The target is a thioredoxin domain-containing protein from Bacteroidota.

Target sequence: MKTLFAGIFMLSAMLMMSCSNKDGKTENAGNDSLAVSENVAKIQALYFHGTRQCPSCIAIGEETQKLLKSDFQSQMNAGEISFREINVDEEANFKIAEKYQVAGSALLIVKTVNGKEEINDLTGDGFKLALNMSDMFREKLKAAIDNYLK

Starting minibinder sequence: DEELKREIFKIMKDLQSDIQQKFMKEYYELLKKNGNPEKLEEFFKDFEDFEKAFKKIFKFLLQ

Backbone model:
């Protein structure tokens, strides 16, 4: 445990030495939306991971797909809910990873209404529950999706 | 500076992935050893604080 926290403090110190002053223009997000697509679902389950995954990281994706199939298959078939697996190590996924500020494993439930996104970040619940307390994880995930469907 | 953003992102990927993996390894050792709910909750609060700090640094460096 102490070595993990020592790594956190070293990360902070290293990143503070990187001072960059930019006059960059705001990027135009017109047709270049990362979550692309034509027909973006109102509710997106975005599962991010790297190429090498820990057991809890894998369980987050597996349990999310399990819940979507068992409780939300009709909304999936209708295109109201989508599931997207995003490997952050793939170059094509840089823009979506940057957009949602994710560089590792994460689970985001995103509701889009009139072009505005609401994000429920379930990453912590995923790490805590998905592998060893999967019924509790699926219950929290179901509650988050049910709340966005109302 | 898209190239710089991509290089910073590569560093952040390695770091976040490594810490998430080490956190979960230590969590499983703690769970296997005693399963004390208060210690497990404290451990997850520390991880949650790290993830919040990481997002702030991510936002600052990649803006």
């Amino acid at each position: 445990m102490k070595t993990l926290f020592a790594g956190i403090f070293m990360l902070s110190a290293m990143l503070m030495m990187s001072c960059s002053n930019k006059d960059g223009k705001t990027e135009n997000a017109g047709n270049d939306s990362l979550a692309v697509s034509e027909n973006v679902a109102k509710i997106q389950a975005l599962y991010f991971h790297g190429t090498r995954q820990c057991p809890s990281c894998i369980a987050i994706g597996e349990e999310t797909q399990k819940l979507l199939k068992s409780d939300f298959q009709s909304q999936m078939n209708a295109g109201e809910i989508s599931f997207r697996e995003i490997n952050v190590d793939e170059e094509a996924n840089f823009k979506i990873a940057e957009k949602y500020q994710v560089a590792g494993s994460a689970l985001l439930i995103v509701k889009t209404v009139n072009g505005k996104e609401e994000i429920n970040d379930l990453t912590g619940d995923g790490f805590k529950l998905a592998l060893n307390m999967s019924d509790m994880f699926r219950e929290k995930l179901k509650a988050a999706i049910d709340n966005y469907l109302k | 500076d898209e190239e710089l953003k991509r290089e910073i992102f590569k560093i952040m990927k390695d770091l976040q992935s490594d810490i998430q993996q080490k956190f979960m390894k230590e969590y499983y050792e703690l769970l296997k050893k005693n399963g004390n709910p208060e210690k497990l909750e404290e451990f997850f609060k520390d991880f949650e604080d790290f993830e919040k700090a990481f997002k702030k640094i991510f936002k600052f460096l990649l803006q």

Every structure here is a computer model, and every effect on binding is predicted from those models rather than measured.

In the binder's second helix, Phe58 rests against target Glu98, Gln101, Val102 and Ala103. True or false: F58M would cost the binder some of its predicted binding.

Result: True, predicted binding drops, and the starting design remains the running best. Methionine misses Glu98, and the binder's salt bridges to target Lys95 and Glu98 disappear, as does binder Phe54's contact with Ala103. A broad, rigid ring probably braces this region better than a flexible chain.

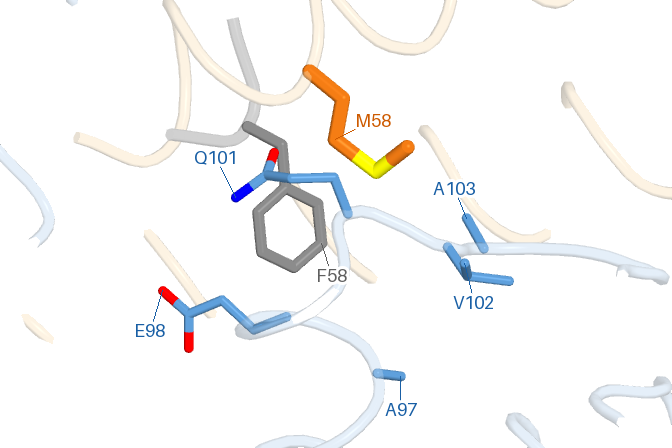
F58M beside target Ala97, Glu98, Gln101, Val102 and Ala103, with the old side chain gray, the new one orange and the target's residues blue. In every panel, a dashed line is a polar contact in that particular model; some don't hold up in repeat predictions, and the text doesn't count them.

In the binder's first helix, Gln21 grazes target Arg52 and Cys54, while Tyr27 brushes target Lys128. With Q21H/Y27F, would the modelled binder hold on more firmly?

Result: No, it is predicted to hold about as firmly as before, and neither mutation is kept. Both new side chains stay at the fringe, with Phe27 also skimming target Asn132. The mutations could each be harmless, or their effects could cancel.

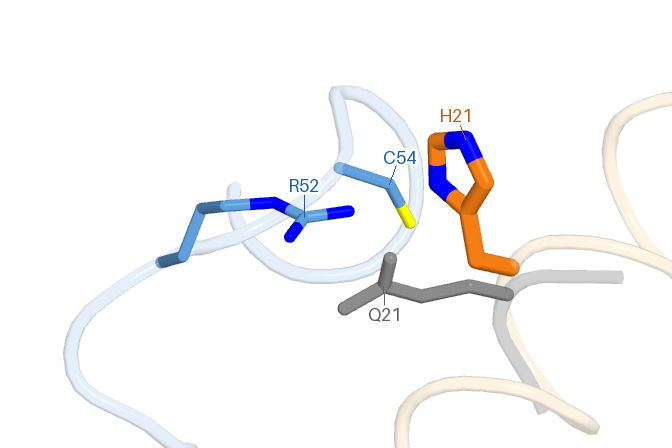
Q21H with target Arg52 and Cys54.

Binder Asp1 has no lasting contact with the target. Tyr28, in the first helix, hydrogen-bonds to target Ser56 and leans on Leu131. Is D1S/Y28N a neutral change for predicted binding?

Result: No, it is predicted to be beneficial, and this variant becomes the running best. Ser1 stays free, while Asn28 hydrogen-bonds to target Asn132. Binder Ile19 now meets target Ile8, and binder Tyr27 settles against Lys128. The smaller amide may let the helix sit closer, though neither mutation is tested alone.

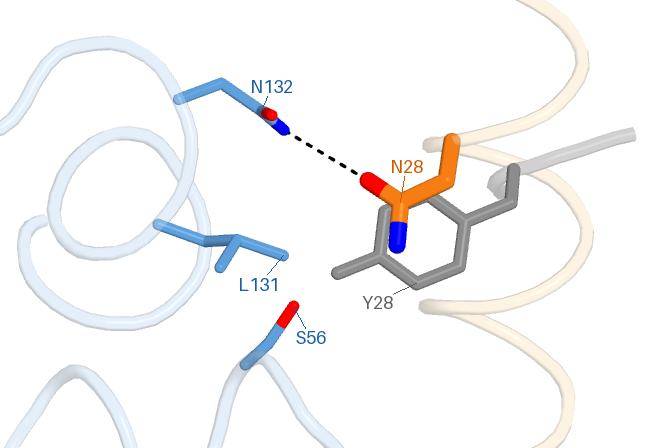
Y28N with target Ser56, Leu131 and Asn132.

The new Ser1 sits at the binder's tip, without a steady partner on the target. Can you make S1H without expecting to lose binding?

Result: No, predicted binding falls, so serine stays. Histidine finds no steady partner either, and the contacts do not explain the loss.

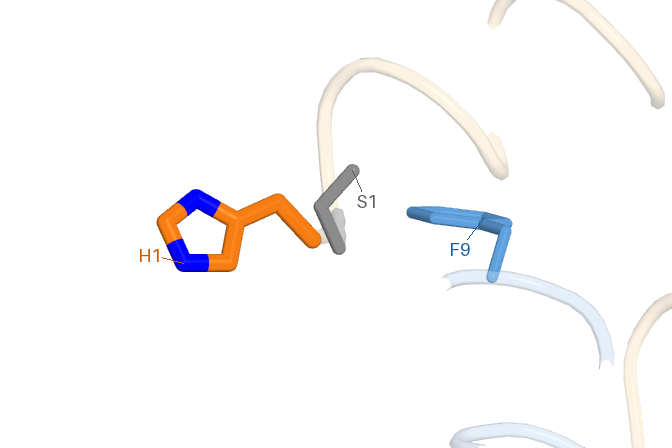
S1H with target Phe9, the old binder overlaid on the new pose.

Lys55, in the binder's second helix, forms a salt bridge with target Asp121. Does K55S reduce the predicted affinity?

Result: Yes, predicted affinity falls sharply, and the mutation is dropped. Serine only grazes target Gln101. Binder Lys5 loses its salt bridge to Glu98, and binder Gln16 and Phe54 lose their respective hydrogen bond and contact with Ala103. Lysine's long, charged side chain may help position the binder along this whole stretch.

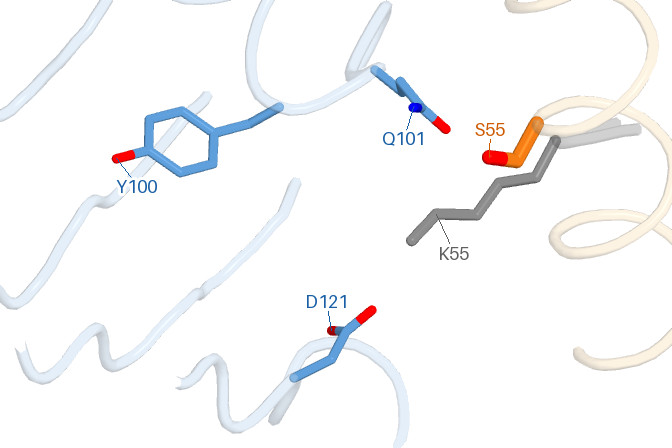
K55S with target Tyr100, Gln101 and Asp121.

Binder Phe50, in the second helix, lies against target Phe5 and Ile8, whereas the terminal Gln63 has no regular contact. Following F50L/Q63W, how does modelled binding compare with the running best?

Result: It is predicted to be far worse, and both mutations are discarded. Leu50 reaches only Phe5, and Trp63 finds no partner. Binder Phe54 and Phe58 also slip off target Ala103 and Val102, respectively. Leucine may underfill this hydrophobic patch, but the tryptophan could share the blame.

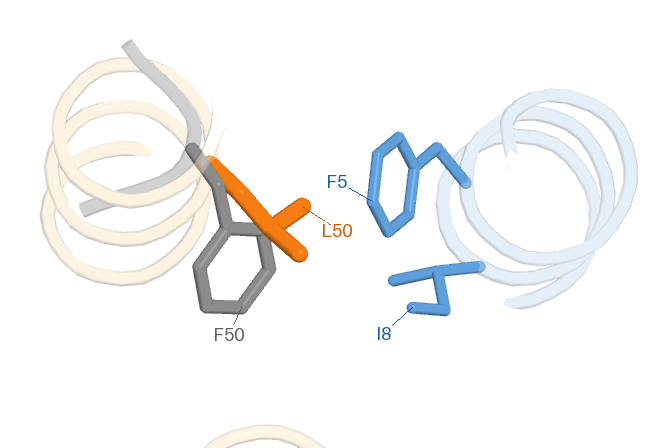
F50L with target Phe5 and Ile8.

Near the end of the binder's second helix, Phe60 touches target Met16. True or false: F60M would give up some predicted binding.

Result: False, predicted binding is retained, and the running best is unchanged. Met60 makes no steady contact, which suggests that the ring's peripheral contact contributes little.

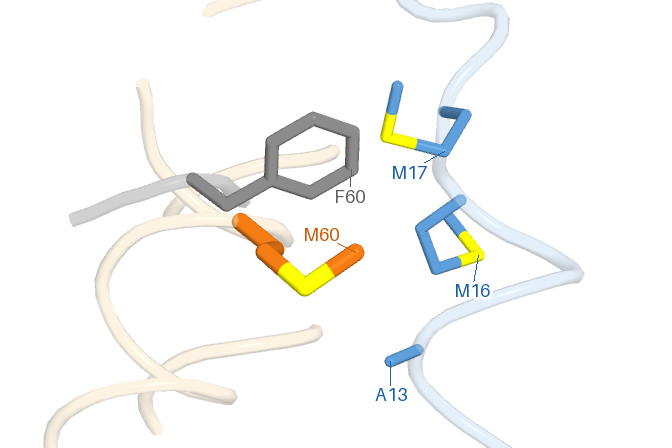
F60M with target Ala13, Met16 and Met17.

Gln16, in the binder's first helix, lies along target Ala103 and Gly104 and hydrogen-bonds to their backbone. Phe44, in the second, nestles against target Gly124, Phe127 and Lys128. Had the binder carried Q16L/F44S, would its predicted grip be firmer?

Result: No, it is predicted to be much weaker, and the variant is set aside. The model cannot place the binder reliably, so no new contacts can be trusted. Leucine's side chain cannot hydrogen-bond, and serine lacks the ring's hydrophobic surface. Either loss, or both, could be responsible.

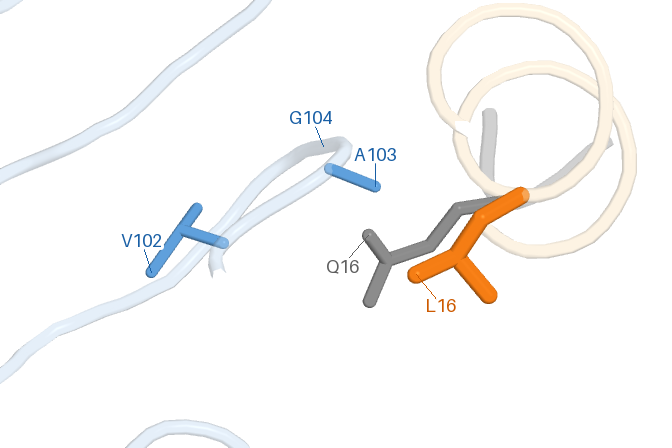
Q16L with target Val102, Ala103 and Gly104.

Binder Gln20, a helical turn beyond Gln16, hydrogen-bonds to the backbone of target Ser105 and also contacts Phe127. Is Q20M neutral as far as modelled binding goes?

Result: No, it is predicted to be detrimental, so glutamine remains. Methionine keeps only the Phe127 contact, and the binder shifts. Binder Asp14 gains a salt bridge to target Arg52, but binder Lys5 and Arg6 lose theirs to Glu98 and Glu91. The amide's backbone bond probably helps hold the helix in register.

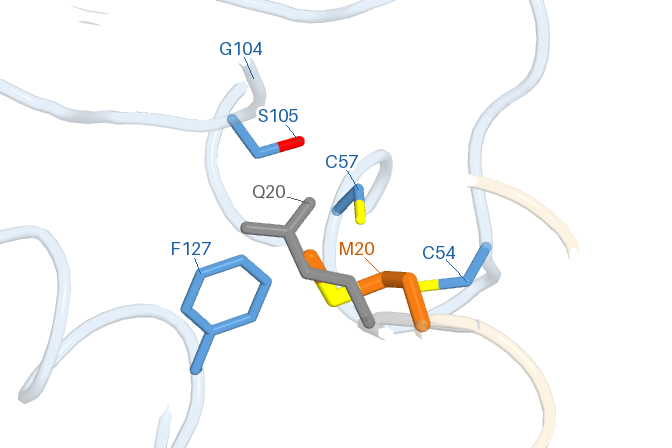
Q20M with target Cys54, Cys57, Gly104, Ser105 and Phe127.

Met12, in the binder's first helix, makes only glancing contact with target Ala103. Could you order M12L and expect to keep the binding?

Result: Yes, binding is predicted to improve, and this is the new running best. Leu12 touches Ala103 just as lightly, but binder Gln21 now hydrogen-bonds to the side chain and backbone of target Arg52 and rests on Cys54. The benefit looks indirect: leucine may steady the helix or adjust how it sits.

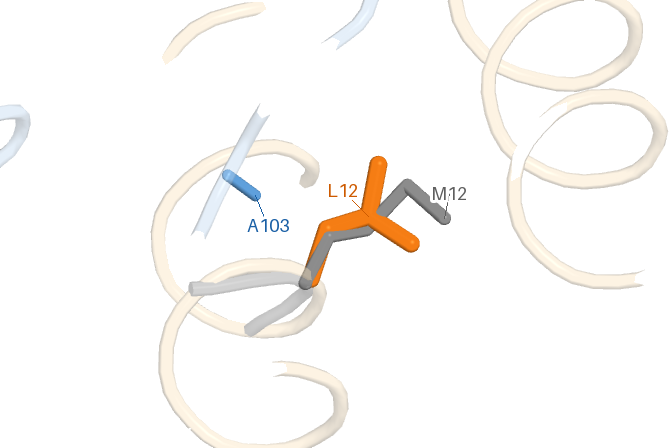
M12L with target Ala103, the old binder superimposed on the new pose.

Binder Phe54, in the second helix, presses against target Ala103. Does F54L lower the computed affinity?

Result: Yes, computed affinity decreases, and phenylalanine is retained. Leu54 has no steady target contact, and binder Gln21 loses its hold on Cys54 and the Arg52 backbone. Fresh contacts with target Gly104 and Gln101 do not compensate. Leucine is probably too short to span the gap to a small alanine.

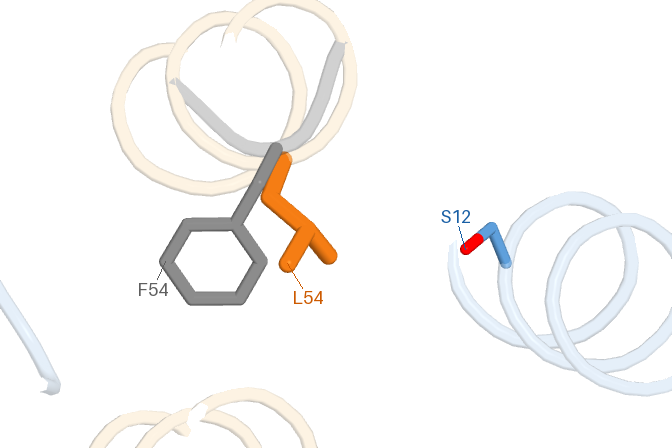
F54L with target Ser12, the old binder overlaid on the new pose.

Early in the binder's first helix, Arg6 forms a salt bridge with target Glu91 and lies against Phe94. After R6K, how does predicted binding compare with the running best?

Result: It is predicted to be comparable, and arginine stays. Lysine preserves both the salt bridge and the Phe94 contact, although binder Gln21 loses a hydrogen bond to target Arg52. A positive charge on a long hydrocarbon stem seems sufficient here.

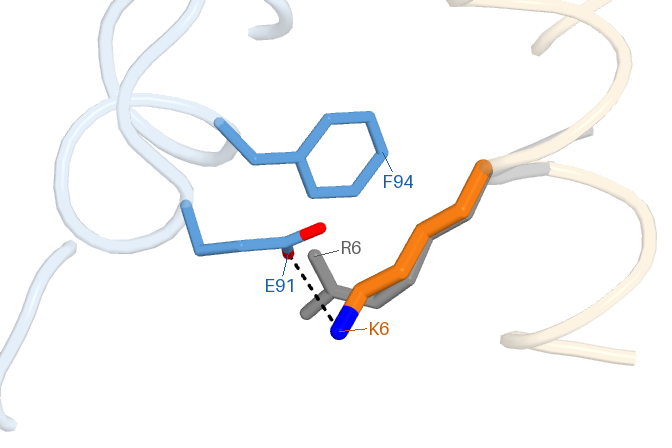
R6K with target Glu91 and Phe94, the old binder superimposed on the new pose.

Binder Phe9, in the first helix, fits against target Phe94, Ala97 and Ala103, while Gln21 engages target Arg52 and Cys54. True or false: F9A/Q21E would weaken modelled binding.

Result: True, the predicted loss is large, and neither mutation is carried forward. Glu21 makes a salt bridge with Arg52 and keeps Cys54, but Ala9 loses touch with the target. The binder's salt bridges to Lys95 and Glu98 and its Gln16 hydrogen bond to Ala103 also vanish. Removing the ring is the likelier cause, though this pairing cannot establish that.

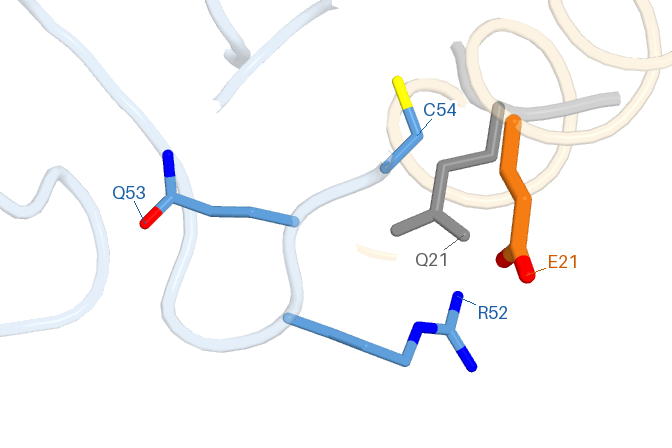
Q21E with target Arg52, Gln53 and Cys54.

In the current running best, binder Lys55 only skims target Tyr100, Gln101, Val102 and Asp121. With K55L, would the binder be expected to hold on more firmly?

Result: No, less firmly in the prediction, so lysine is kept. Leucine tucks against target Gln101, Val102 and Ala103, but the binder moves, gaining bonds to Arg52 while losing its salt bridges to Lys95 and Glu98. As with serine, replacing this lysine seems to unsettle other contacts, so closer local packing need not help.

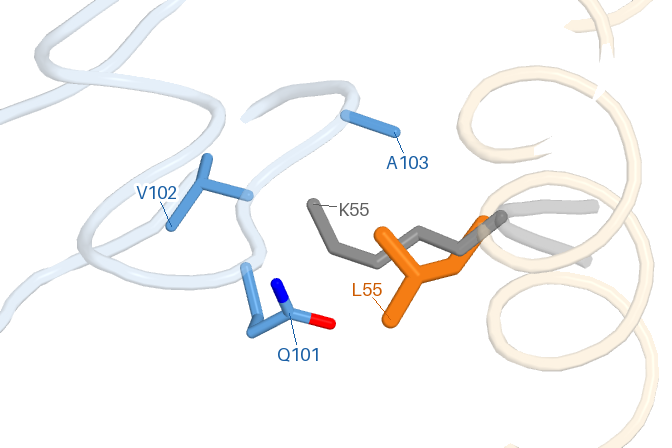
K55L with target Gln101, Val102 and Ala103, the old binder overlaid on the new pose.

Binder Gln21 still hydrogen-bonds to target Arg52 and sits against Cys54. Is Q21H, on its own, neutral for predicted binding?

Result: No, it is predicted to help, and the variant takes over as the running best. Histidine gives up the hydrogen bonds but lies across target Arg52, Gln53 and Cys54, so its flat ring may fit this loop better. The earlier, neutral Q21H came with Y27F and lacked Ser1, Leu12 and Asn28, suggesting that the benefit depends on context.

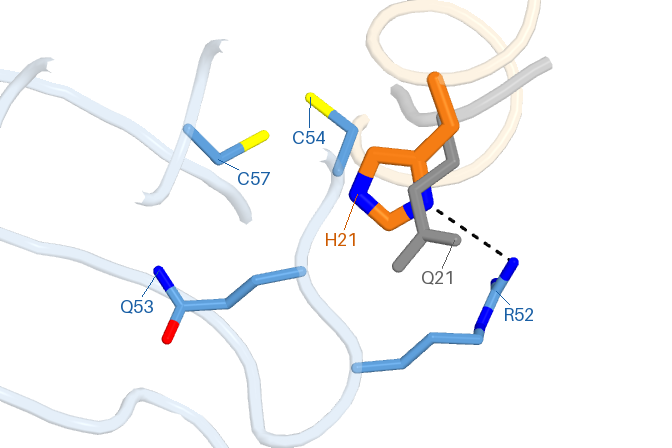
Q21H with target Arg52, Gln53, Cys54 and Cys57.

Binder Tyr27, late in the first helix, rests along target Lys128. Can you introduce Y27H with no expected loss of binding?

Result: No, predicted binding drops steeply, and tyrosine remains. His27 merely brushes target Asn132. Binder Asn28 loses its hydrogen bonds to Ser56 and Asn132, and binder Leu31 leaves Asn132. A larger, more hydrophobic ring probably supports this end of the helix, consistent with phenylalanine being tolerated in the earlier Q21H/Y27F variant.

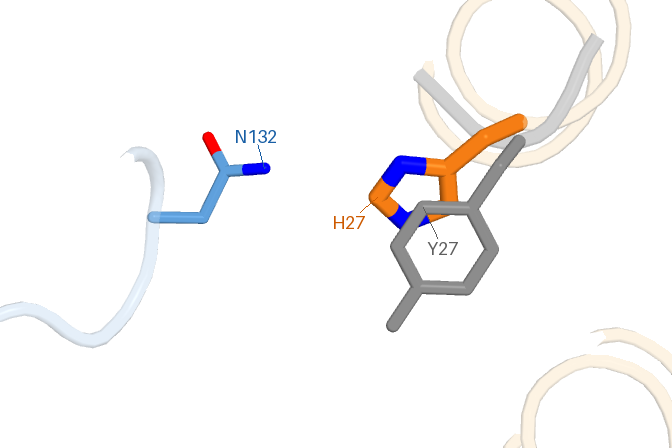
Y27H with target Asn132, the old binder superimposed on the new pose.

Binder Phe58 now contacts target Glu98, Gln101 and Val102. In this background, does F58M reduce the predicted affinity?

Result: Yes, predicted affinity decreases, and the mutation is not kept. Methionine trades Glu98 for Ala103, while binder Phe54 loses Ala103, just as it did when this mutation was made in the starting design. The repetition suggests that the ring both reaches Glu98 and supports its aromatic neighbor.

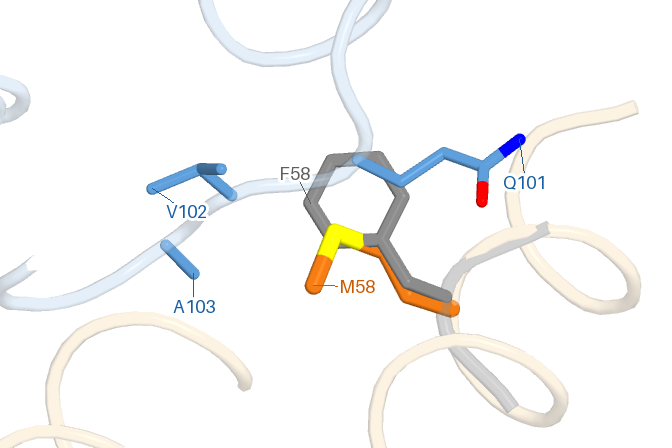
F58M with target Gln101, Val102 and Ala103, the old binder overlaid on the new pose.

The best design overall carries D1S/M12L/Q21H/Y28N. It has a confidently modelled interface and is predicted to bind far better than the starting design.

Final sequence: SEELKREIFKILKDLQSDIQHKFMKEYNELLKKNGNPEKLEEFFKDFEDFEKAFKKIFKFLLQ

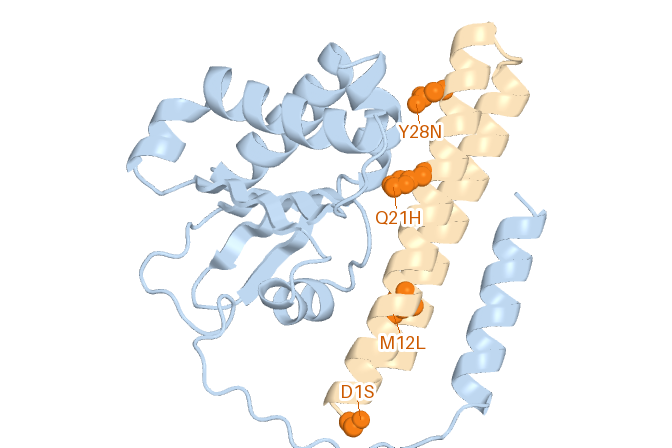
The final complex, with the target pale blue, the binder pale orange and the side chains that differ from the start as orange spheres.

Against this target, the predictions favor large aromatic side chains at binder positions 54 and 58, facing target Glu98 to Ala103, and at 27, facing Lys128. Binder Phe9, Phe44 and Phe50 also look worth keeping, though each was changed only alongside another residue. Binder Gln20, and probably Gln16, supply the amides that suit the target backbone from Ala103 to Ser105.

Around this core, the models favor lysine at binder position 55, accept arginine or lysine at 6 opposite target Glu91, and reward leucine at 12, histidine at 21 in the later background, and the pair of Ser1 and Asn28. They argue against shrinking the central rings, replacing backbone-binding amides with hydrophobic side chains, placing histidine at 1 or 27, and gaining local contacts at the cost of the salt bridges along the target's Glu91 to Glu98 helix.